Target sequence, from the protein with UniProt accession Q8WUJ3: NDFAYIEVDGKKYPSSEDGIQVVVIDGNQGRVVSHTSFRNSILQGIPWQLFNYVATIPDNSIVLMASKGRYVSRGPWTRVLEKLGADRGLKLKEQMAFVGFKGSFRPIWVTLDTEDHKAKIFQVVPIPVVKKKKL

Starting binder, a nanobody numbered sequentially along its chain: QVQLVESGGGLVQPGGSLRLSCAASGFTFSDYDMTWVRQAPGKGPEWIAYIYDSGDTMRDDSTKGRFTISRDNAKNTLYLQMTSLKPEDTALYYCARGLSEWSPFDYRGPGTQVTVSS

The target site is largely helical, with hydrophobic W48, F51, V54, P76 and V80 alongside polar N52 and charged R79, E82 and K83. Loops contribute I46, R74, G75 and R88. All structures and binding outcomes here are computed, and none is measured.

What does L99F+F105W+Y107S, all in the binder's CDR3 loop, do to the starting design? It fares just as poorly in the prediction. Neither sequence is placed reliably on the target, so there are no contacts to compare, and the start remains the working design.

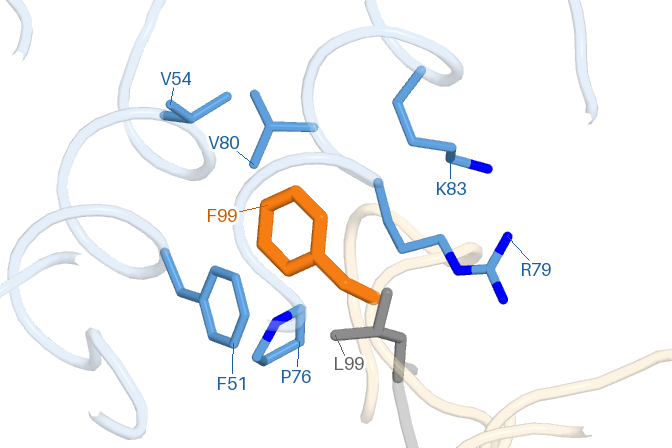
Binder L99F is shown near target F51, V54 and V80, with the old side chain gray, the new one orange and target residues blue. Only one of the repeated predictions is pictured each time, with dashes for its possible hydrogen bonds; the text counts only contacts that most of the models share.

How does T35I in CDR1 fare? It is equally weak by the score and is dropped. Exchanging threonine for a hydrophobic side chain still yields no dependable binding orientation.

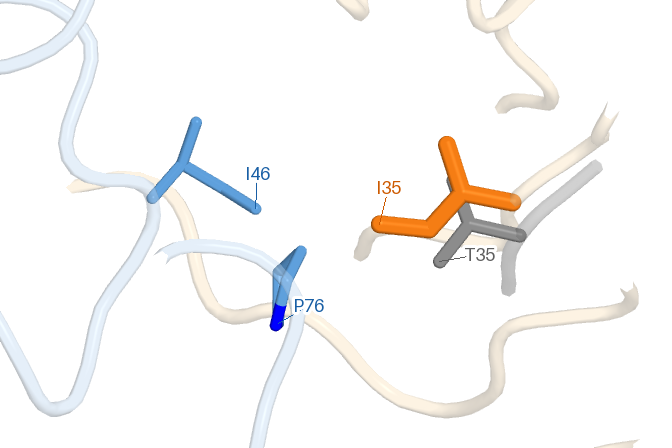
Binder T35I is shown with target I46 and P76.

What happens with L99F+F105A? This variant comes out far ahead in the prediction and becomes the working design. Binder F99 now rests against target F51, V54, R79, V80 and K83, while A105 only grazes target W48 and N52. An aromatic ring suits this patch of hydrophobic residues and long arginine and lysine stems. Yet L99F brings no gain alongside F105W+Y107S, so the accompanying replacements appear to matter.

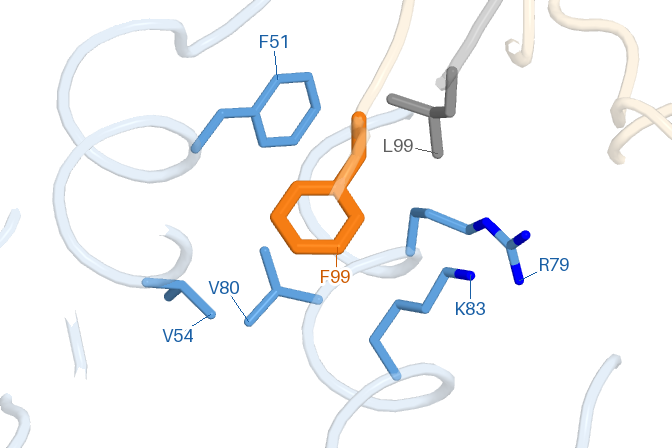
Binder L99F is shown with target F51, V54, R79, V80 and K83.

How does T35M+F99W+W102K+P104Y compare? It outperforms the working design in silico and takes its place. Binder M35 keeps the contact with target I46 and adds P76, while the larger W99 ring extends to target A55. Y104 leans on target W48, where proline merely brushed N52, and position 102 has no lasting contact before or after. Binder E101 also gains a salt bridge to target K83. Fuller hydrophobic coverage plausibly helps, though no single replacement can take the credit.

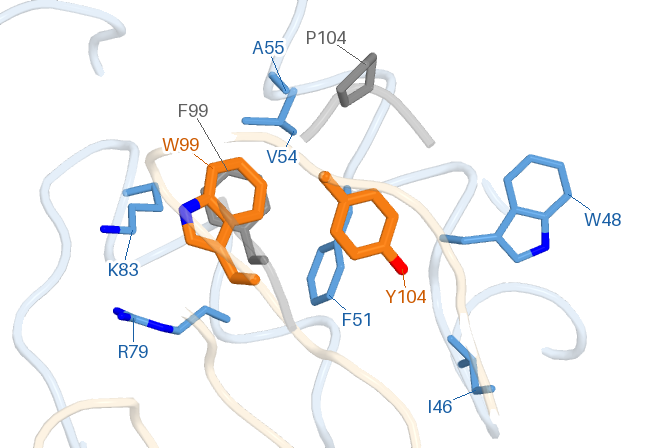
Binder F99W+P104Y is shown with target residues including W48, F51, A55 and K83.

What is the effect of D31E+M35I+A105H? Predicted affinity hardly changes, so the working design stays. Binder position 31 remains off the interface, I35 loses target I46 but keeps P76, and H105 grazes target N52. New contacts from binder W47, Y50 and Y94 to target Q44, R79 and I46, respectively, bring no net benefit.

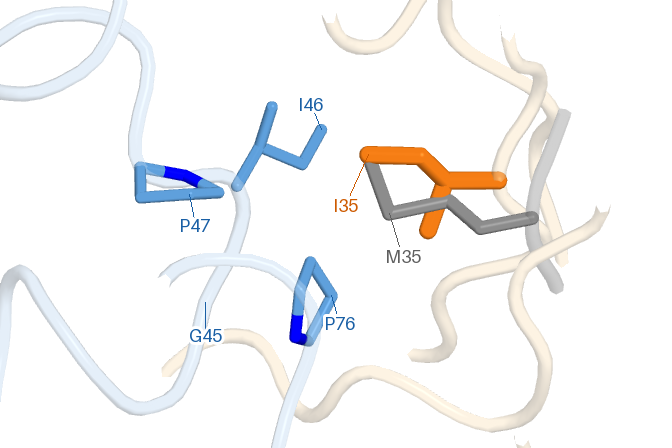
Binder M35I is shown with target G45, I46, P47 and P76.

And M35I+Y107V? The prediction is about level, and the variant is set aside. Like methionine, binder I35 meets target I46 and P76, while neither residue at 107 engages the target. Binder Y50, Y94 and Y104 pick up target R79, I46 and A55, respectively, so added contacts need not mean a better design.

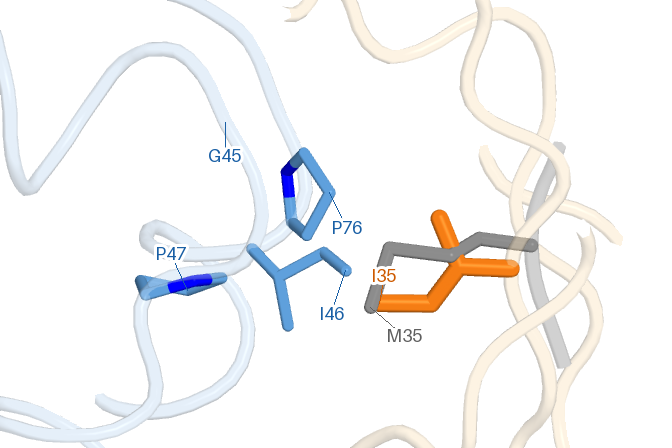
Binder M35I appears beside target I46, P47 and P76.

Where does Y32H+A105R land? It roughly ties the working design by the score and is not kept. Neither binder position holds a steady target contact, before or after.

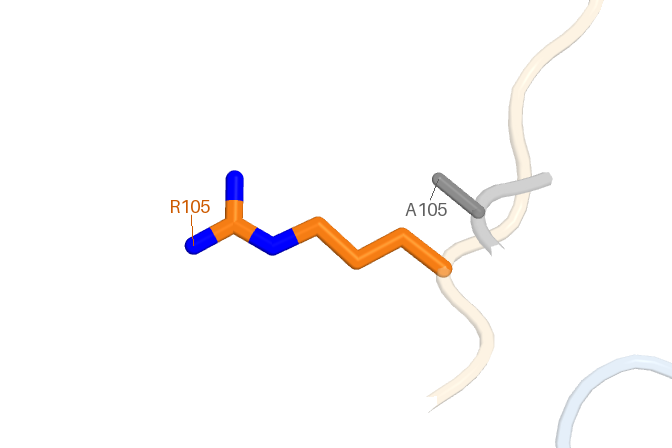
Binder A105R is shown, with no target residue near enough to draw.

What about D31S+M35I+A105H? It is expected to leave affinity much the same, and the working design stands. Binder S31 and H105 make no lasting contact, I35 retains target I46 and P76, and Y50 again reaches target R79.

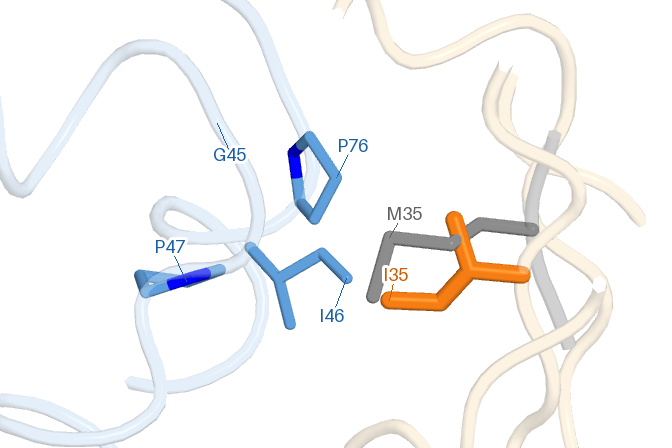
Target G45, I46, P47 and P76 are drawn with binder M35I.

How does Y32H+M35I+Y107V perform? It is superior by the score and becomes the working design. Binder I35 keeps target P76 but gives up I46, and Y50 gains target R79, as it does in the neutral M35I variants. Positions 32 and 107 stay out of steady contact. Only Y32H separates this variant from M35I+Y107V, suggesting that histidine helps in this combination, although it brings no gain with A105R. The contacts do not explain why.

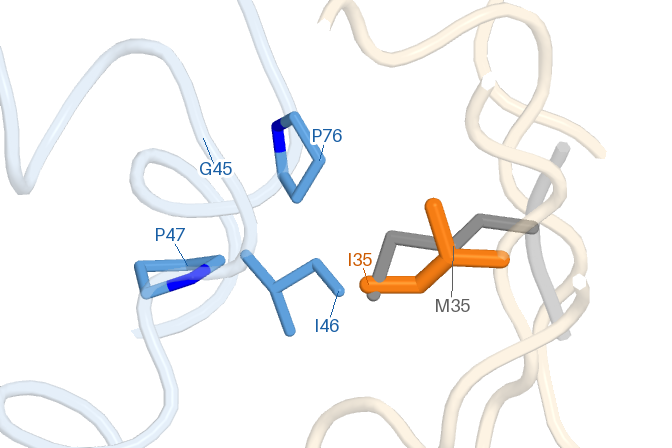
Binder M35I is shown near target I46, P47 and P76.

What follows from D53E+A105H+V107Y? The set is expected to reduce affinity and is discarded. In CDR2, binder E53 loses aspartate's faint contact with target R79. H105 now skims target W48 and N52, Y107 skims W48, and binder R59 gains a backbone hydrogen bond to target R74. The longer acid may fit less well, but its effect is not isolated.

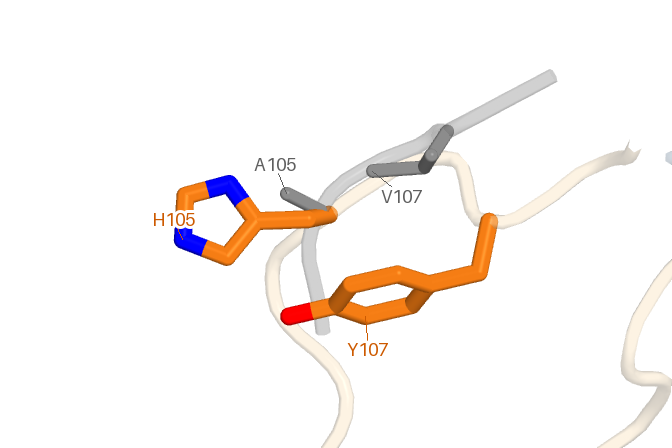
Binder A105H+V107Y is shown, with no target residue close enough to appear.

How does W99F+K102W+V107Y turn out? It underperforms in silico, leaving the working design in place. Binder F99 meets the same target residues as tryptophan, W102 loses lysine's light contacts with target N52 and A55, and Y107 remains unengaged. Binder I35 regains target I46. The smaller ring at 99 may fill its patch less completely, though the other replacements could contribute.

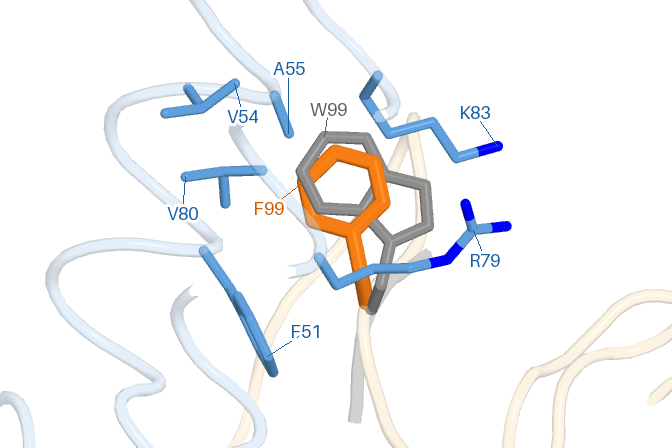
Binder W99F is shown with target F51, V54, A55, R79, V80 and K83.

What does S103G+A105H+V107Y do? It probably comes out behind in the prediction and is not adopted. Binder G103 loses serine's light contacts with target N52 and T56. H105 hydrogen-bonds to target W48 and N52 and lies against F51, Y107 brushes W48, and binder W47 and R59 gain hydrogen bonds to target Q44 and R74, respectively. However, binder Y50 loses target R79 and W99 loses target V80, suggesting a shifted fit that may cost more than it gains.

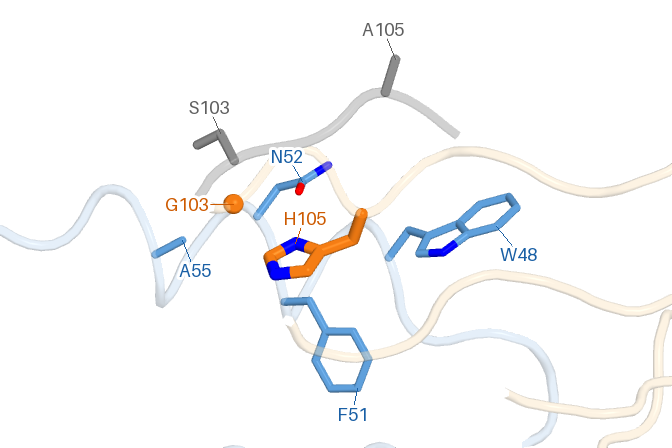
Binder S103G+A105H is shown with target W48, F51, N52 and A55, the old binder overlaid on the new pose.

Where does I35L+A105H+V107Y stand? It is about even in silico, so nothing is carried forward. Binder L35 meets target P76 as isoleucine does, and positions 105 and 107 form no lasting contacts. A105H+V107Y thus seems tolerable, which points toward D53E and S103G as the liabilities in their variants.

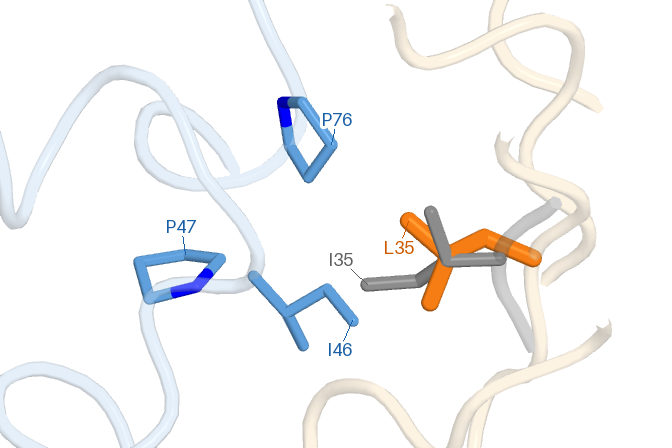
Binder I35L is shown with target I46, P47 and P76.

What is the result of S103Y+A105H+V107Y? It is inferior by the score and is dropped. Binder Y103 loses serine's slight contacts with target N52 and T56. H105 gains hydrogen bonds to target W48 and N52 and presses against W48 and F51, while binder R108 and, faintly, Y107 reach target W48. Since both a smaller and a larger residue at 103 accompany apparent setbacks, a small polar side chain may suit that spot.

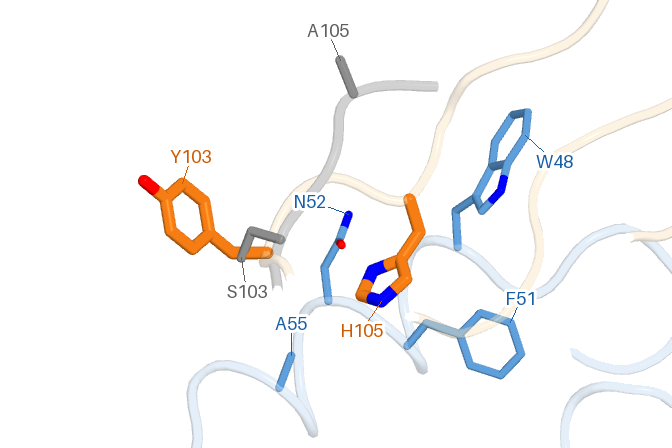
Binder S103Y+A105H is shown with target W48, F51, N52 and A55, the old binder superimposed on the new pose.

The best design overall carries Y32H+T35I+L99W+W102K+P104Y+F105A+Y107V. It far outperforms the start in silico, and its interface is predicted with moderate confidence.

Its sequence is: QVQLVESGGGLVQPGGSLRLSCAASGFTFSDHDMIWVRQAPGKGPEWIAYIYDSGDTMRDDSTKGRFTISRDNAKNTLYLQMTSLKPEDTALYYCARGWSEKSYADVRGPGTQVTVSS

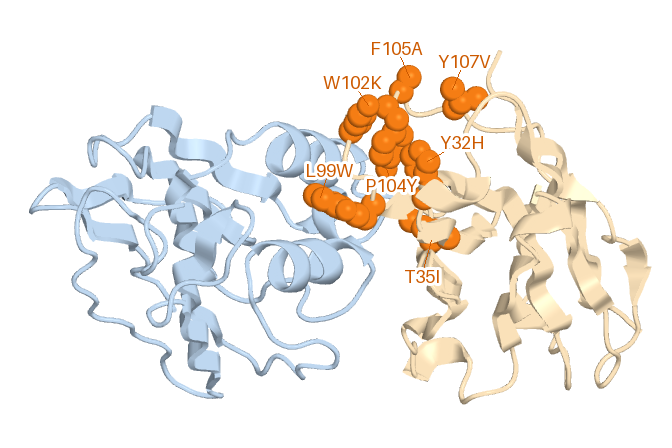
The whole final complex shows the target in pale blue, the binder in pale orange and side chains differing from the start as orange spheres.

The predictions favor a large aromatic at binder position 99, apparently tryptophan, against target F51, V54, A55 and V80. Binder Y104 and D106 engage target W48, a hydrophobic residue at 35 joins W47, Y50 and M58 around target P76, and V37 and A96 cover target I46. Acidic side chains complement the site's positive charges: binder D33, D56, D61 and E101 pair with target R79, R88, R74 and K83, respectively. Binder Y52 adds a hydrogen bond to target E82.

Alanine suffices at binder position 105, where variants with histidine or arginine show no predicted gain. Less certainly, because the replacements come in groups, the predictions favor keeping binder H32 with I35 and V107, and avoiding a longer acid at 53, glycine or tyrosine at 103, and the combined return to F99 and W102.